Single changes to a minibinder against a PEGA domain-containing protein

The target, a PEGA domain-containing protein from Alcaligenaceae, had this sequence: MAVRVAVRPWGEVLINGRSRGVSPPLREISLAPGRYQVTVRNASAGDHSMTLTVAPDRPAVISHEFK

The starting design, an 89-residue helical minibinder, had this sequence: SAQTRREAREVAAAFKRFLVEKRGVSPSKGARLGARLGSTYYRAVEAGKALAELEKEMKKIAKMIGLPPSSAVKLLSDFPQFFQKLMDQ

The two are predicted to dock like this:
Amino acid sequence: MAVRVAVRPWGEVLINGRSRGVSPPLREISLAPGRYQVTVRNASAGDHSMTLTVAPDRPAVISHEFK
Amino acid sequence: SAQTRREAREVAAAFKRFLVEKRGVSPSKGARLGARLGSTYYRAVEAGKALAELEKEMKKIAKMIGLPPSSAVKLLSDFPQFFQKLMDQ
Repeated sequence: MAVRVAVRPWGEVLINGRSRGVSPPLREISLAPGRYQVTVRNASAGDHSMTLTVAPDRPAVISHEFK
Repeated sequence: SAQTRREAREVAAAFKRFLVEKRGVSPSKGARLGARLGSTYYRAVEAGKALAELEKEMKKIAKMIGLPPSSAVKLLSDFPQFFQKLMDQ
């Protein structure tokens, strides 16, 4: 399943503790259906964590804006 | 991975464009420094270490092009905003 990713102005995205890259340019992550611990990380603003559920035929998005 | 290589090329292109347009770097020097940052992105993501390594490299590049400390710090906030605007287009 493709999970869309949008972090502003940018941030590192970790899935179950593993870095998948920095958004931008990262704009999607492929994940099997299941539940995931997601952290978005910005050097100055710190971490923001969420639980993401990926299900068949349900679009999932990782989105965060650091202020 | 193939996705990570595409992302690394996007980082290289965006950083080159940023340095040329916003920091007055020559196109040839911008291309080399962009490629350097893209390479760092690729290696860092493959190793599970993306953001910290990217920012460390940006600080090194700021010193290489002679930016004063205040401008070097500002580069770390300005480039992400510039890159985001490119992605929004």

The site combined strand residues of the target, including Arg8, Glu12 and Val22, with two loop segments, Pro9–Trp10 and Pro24–Arg27. Binder helices 3 and 4 lay against the target's Trp10, while helices 1, 2 and 4 converged on its Pro25. All structures and binding outcomes described here were computed, and none was measured. Each variant was compared with the reference, the best design up to that point.

When Ala50Asp was introduced into the starting design, predicted binding declined sharply. Ala50, in helix 3, had rested on the target's Gly21 and hydrogen-bonded through its backbone to the target's Glu12. Aspartate placed a negative charge beside that glutamate, and the binder's neighboring Leu51 lost contact with the target's Glu12 and Arg41. Charge repulsion probably disturbed this end of the helix.

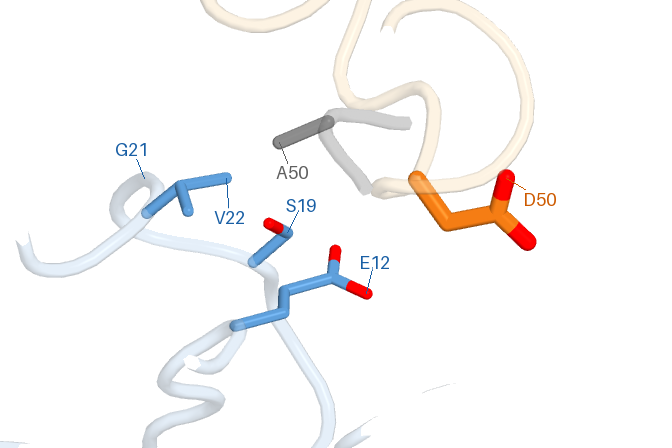
Ala50Asp near target Glu12, Gly21 and Val22, with the old side chain gray, the new one orange and target residues blue. Dashes in these pictures mark polar contacts in a single prediction; the description keeps to bonds found in a majority of the models.

Engineered into the reference, Glu55Arg greatly loosened modelled binding. Glu55, in helix 3, had only grazed the target's Trp10 and Ala43, yet with arginine the binder could not be placed reliably on the target. Such marginal contacts did not explain so large a loss.

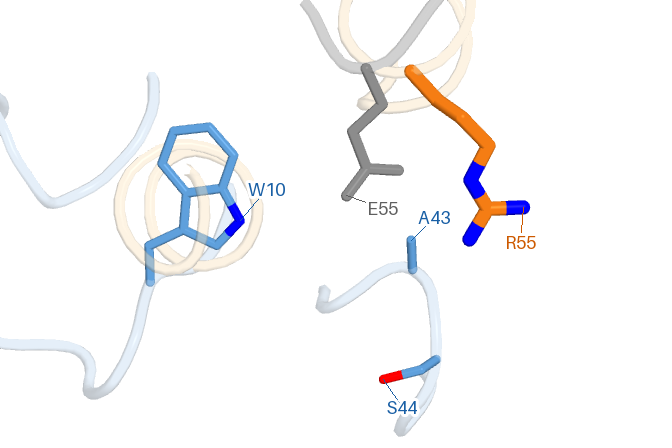
Glu55Arg superimposed on the reference pose, with target Trp10, Ala43 and Ser44.

Swapped into helix 1, Glu7Lys severely impaired predicted binding. Glu7 had lain against the target's Pro25 and Leu26, and the lysine variant had no dependable docked position. Reversing the charge near the target's Arg27 may have been unfavorable, although Glu7 itself had formed no salt bridge.

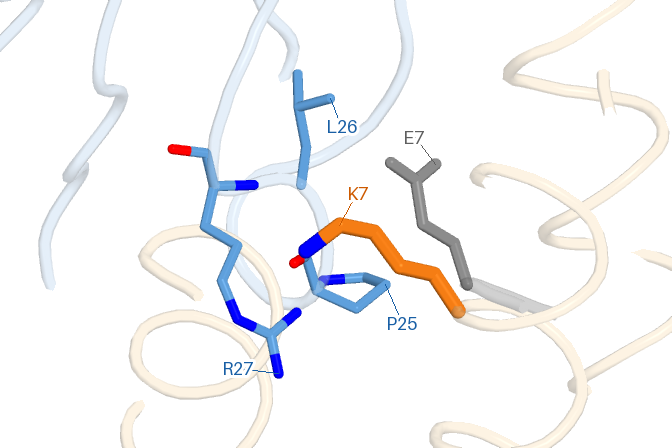
Glu7Lys superimposed on the reference pose, with target Pro25, Leu26 and Arg27.

With Tyr41Lys, computed binding was far weaker than that of the reference. The tyrosine, in helix 2, had covered the target's Val22 and Pro25, whereas lysine left the binding mode uncertain. An aromatic ring offers a broad face to such nonpolar side chains, and a flexible, charged chain was presumably a poor substitute.

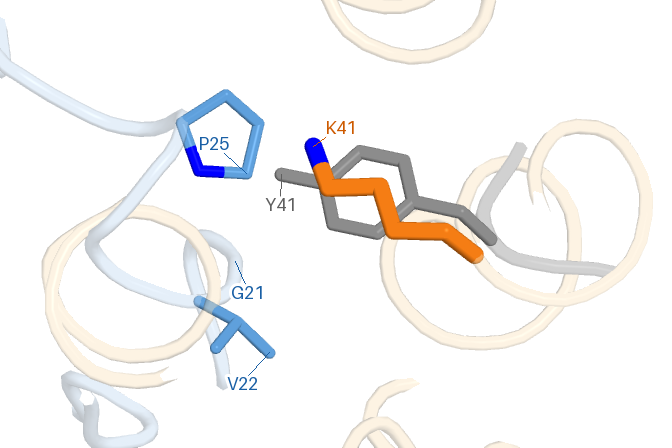
Tyr41Lys superimposed on the reference pose, with target Gly21, Val22 and Pro25.

Lys22Arg was predicted to leave the binder holding the target more tightly. Neither lysine nor arginine at this helix 1 position made a persistent contact with the target, although the binder's Leu54 now packed against the target's Val22. Any benefit was apparently indirect, and the contacts did not reveal how it arose. The Lys22Arg variant became the reference.

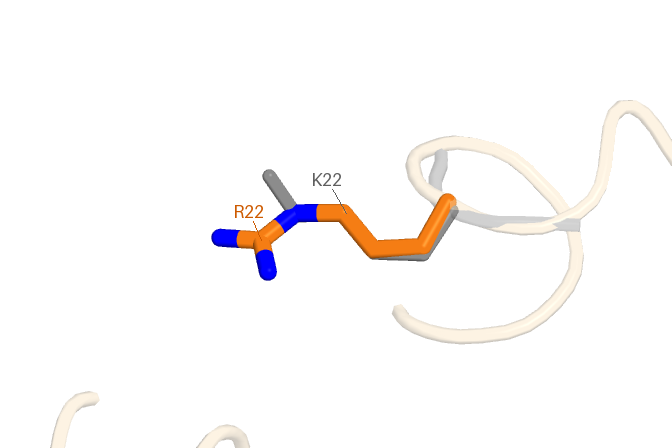
Lys22Arg, with no target residue near enough to be drawn.

The Gly48Lys variant was computed to be strongly detrimental. Gly48, in the loop between helices 2 and 3, had lightly brushed the target's Glu12 and Ser19, and with lysine no convincing complex emerged. Glycine permits backbone angles and close approaches that other residues resist, and the loop may have needed either property.

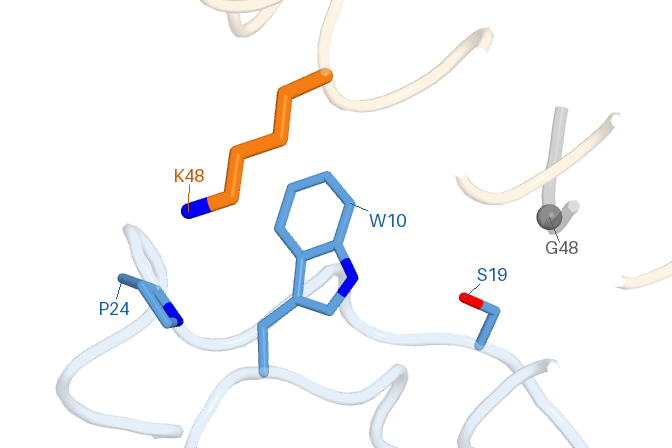
Gly48Lys superimposed on the reference pose, with target Trp10, Ser19 and Pro24.

When Gln84Tyr was introduced into helix 4, expected binding fell steeply. Gln84 had hydrogen-bonded to the target backbone at Val7 and Pro9 while lying against the target's Arg8. The tyrosine variant could not be docked with confidence, perhaps because a bulky ring could not reproduce the bonds of a slender amide.

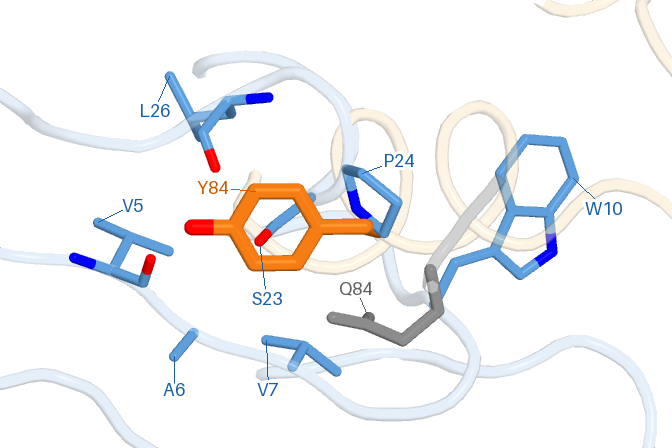
Gln84Tyr superimposed on the reference pose, with target Val7, Trp10, Pro24 and Leu26.

Engineered into the reference that now carried Arg22, Glu7Lys again loosened predicted binding greatly. In place of the glutamate's packing on the target's Pro25 and Leu26, there was once more no reliable arrangement of the two proteins. Lysine was thus disfavored here in both backgrounds.

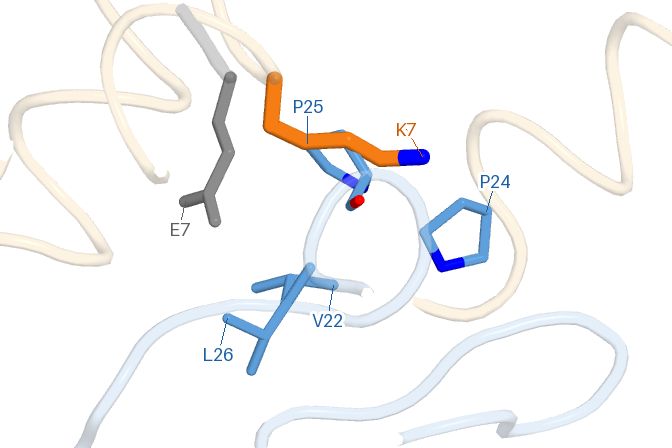
Glu7Lys superimposed on the Arg22 reference pose, with target Val22, Pro24, Pro25 and Leu26.

Swapped into helix 4, Phe83Leu impaired modelled binding. Phenylalanine had spanned the target's Pro24 and Pro25, but leucine reached only Pro24. The binder's Glu10 also lost its packing on Pro25, while its Gln84 gained contact with Pro24. In this background, thinner coverage of Pro25 was the likely cost.

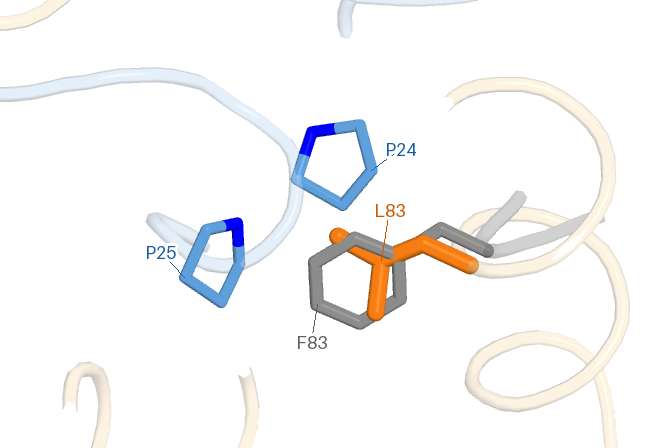
Phe83Leu with target Pro24 and Pro25.

With Met87Gln, predicted binding was much poorer than that of the reference. Met87, near the end of helix 4, had lain across the target's Pro24, Pro25 and Arg27, and glutamine gave no trustworthy complex. Because the two side chains are similar in length, the loss probably reflected a polar amide replacing a nonpolar tip beside the proline rings.

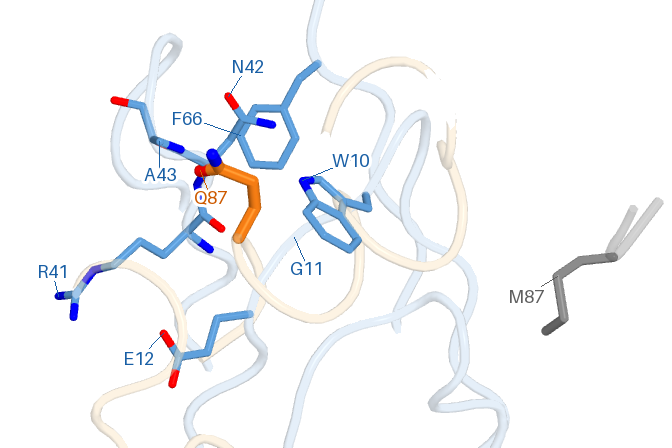
Met87Gln superimposed on the reference pose, with target residues including Trp10, Glu12 and Arg41.

Gln84Met was expected to leave the binder holding the target less tightly. Methionine kept the packing on the target's Arg8 but gave up the hydrogen bonds to the backbone of Val7 and Pro9. The binder's Gln81 picked up the target's Pro9, and its Leu54 lost the target's Val22. Together with the larger loss for tyrosine, this suggested that a flexible chain could fit at position 84, but that the amide added useful bonding.

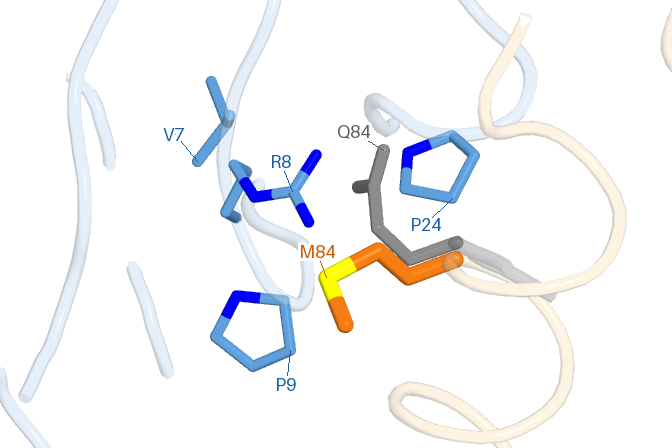
Gln84Met with target Val7, Arg8, Pro9 and Pro24.

The Phe79Leu variant was computed to be highly detrimental. Phe79, in helix 4, had packed against the target's Trp10, and with leucine the binder found no well-defined position. Leucine is hydrophobic but lacks the flat ring that may have suited the tryptophan's indole.

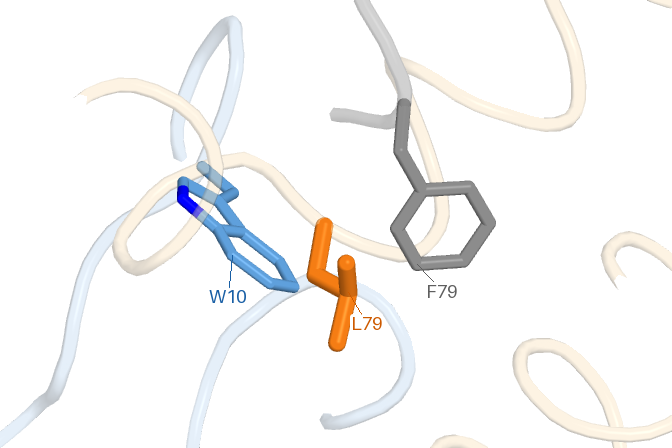
Phe79Leu superimposed on the reference pose, with target Trp10.

When Phe79Met was introduced, predicted binding likewise dropped far below that of the reference. Methionine is longer and more pliable than leucine, yet it too yielded no credible replacement for the contact with the target's Trp10. Hydrophobicity alone therefore seemed insufficient, whether the ring mattered for touching the target or for supporting the binder's own fold.

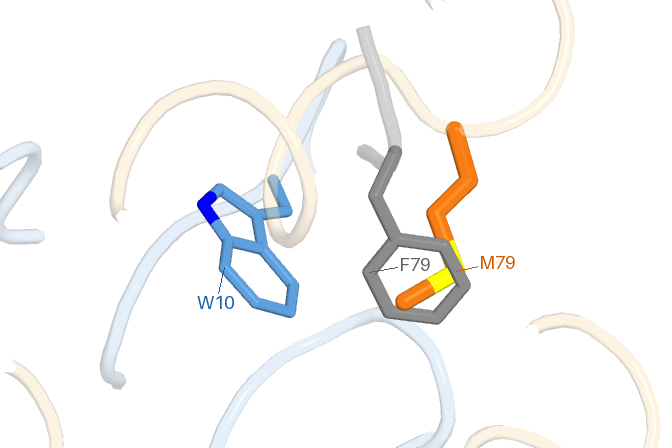
Phe79Met superimposed on the reference pose, with target Trp10.

Engineered into helix 3, Glu55Ile drastically loosened computed binding. The glutamate's glancing contacts with the target's Trp10 and Ala43 gave way to an uncertain complex. Since a positive and a nonpolar replacement had both fared badly, the acidic group itself may have mattered, though the contacts did not show why.

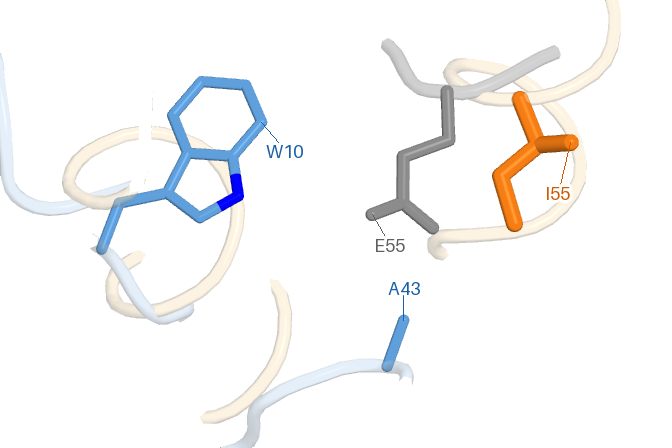
Glu55Ile superimposed on the reference pose, with target Trp10 and Ala43.

Swapped into helix 4, Pro80Phe boosted predicted binding. Proline had touched the target's Pro9 and Trp10, whereas phenylalanine packed on Trp10 and reached Val22, plausibly filling the nonpolar space between them. New hydrogen bonds joined the binder's Ser77 to the target's Trp10, its Glu46 backbone to the target's Arg18, and its Gly48 backbone to that of the target's Ser19. Meanwhile, the binder's Ala50 lost its bond to the target's Glu12, and its Leu51 lost the target's Val22 and Asn42. The gain may therefore have come from this wider resettling as well as from the ring. The Lys22Arg/Pro80Phe design became the reference.

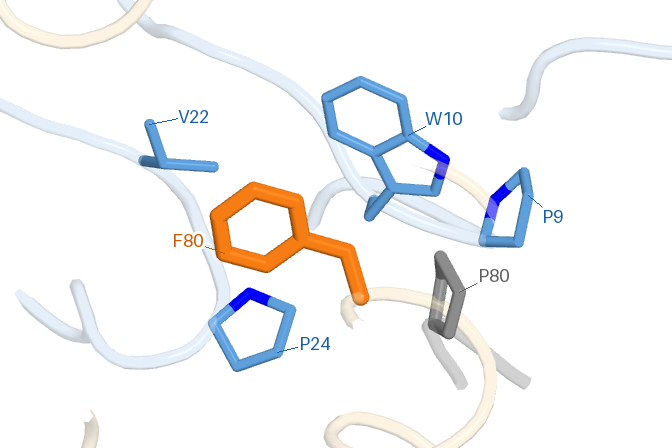
Pro80Phe with target Pro9, Trp10, Val22 and Pro24.

With Phe83Leu in this background, predicted binding was about equal to that of the reference. This time leucine touched both Pro24 and Pro25 of the target, as phenylalanine had. The binder's Met87 regained Pro25, and its Tyr41 and Gln84 formed hydrogen bonds to the target backbone at Val22 and Val7, respectively. Leucine thus seemed adequate when both prolines stayed covered, but the change was not carried forward.

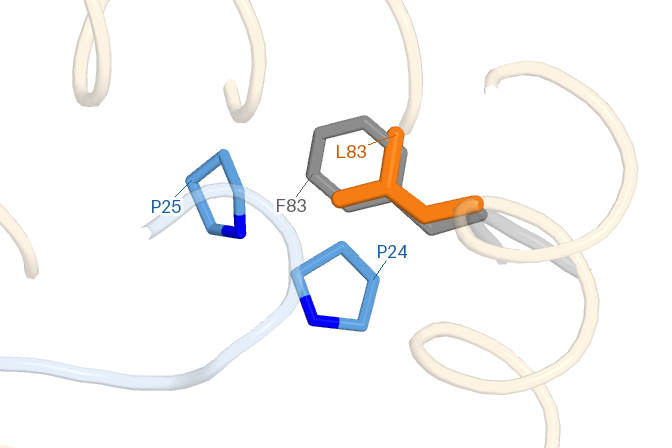
Phe83Leu in the Phe80 background, with target Pro24 and Pro25.

The best design overall was Lys22Arg/Pro80Phe, which had a confidently modelled interface and was predicted to bind far better than the starting design. Its sequence was: SAQTRREAREVAAAFKRFLVERRGVSPSKGARLGARLGSTYYRAVEAGKALAELEKEMKKIAKMIGLPPSSAVKLLSDFFQFFQKLMDQ

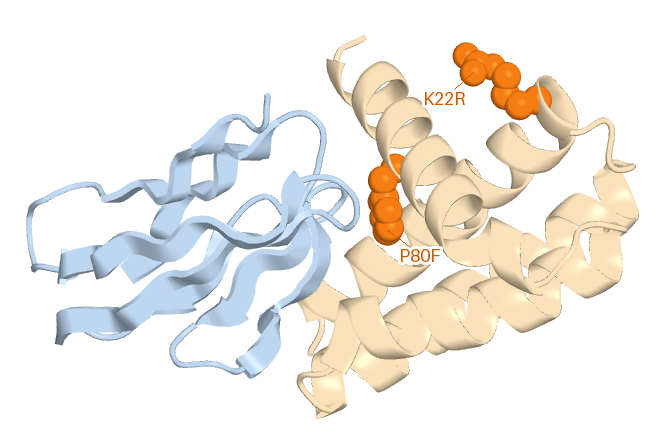
The final complex, with the target pale blue, the binder pale orange and the changed side chains as orange spheres.

The predictions favored a binder that covered two largely nonpolar patches on this target. At the target's Trp10 and Val22, they favored phenylalanine at binder position 80, supported by Leu51 and Ser77. Binder position 79 also preferred phenylalanine, although its direct contact was not retained in the final model. The target's Pro24 and Pro25 were best served by the binder's Tyr41, Met87 and a hydrophobic residue at 83, where phenylalanine was the safer choice. Around these patches, the favored design used Gln84 to hydrogen-bond to the target's Arg8, small residues at 48 and 50, and salt bridges from Glu10 and Asp88 to the target's Arg27 and Arg8, though those bridges were never varied. Arginine at binder position 22 was preferred for unclear reasons. The predictions argued against an acid facing the target's Glu12, lysine at binder positions 7, 41 or 48, glutamine at 87, tyrosine or methionine at 84, aliphatic side chains at 79, and arginine or isoleucine in place of Glu55.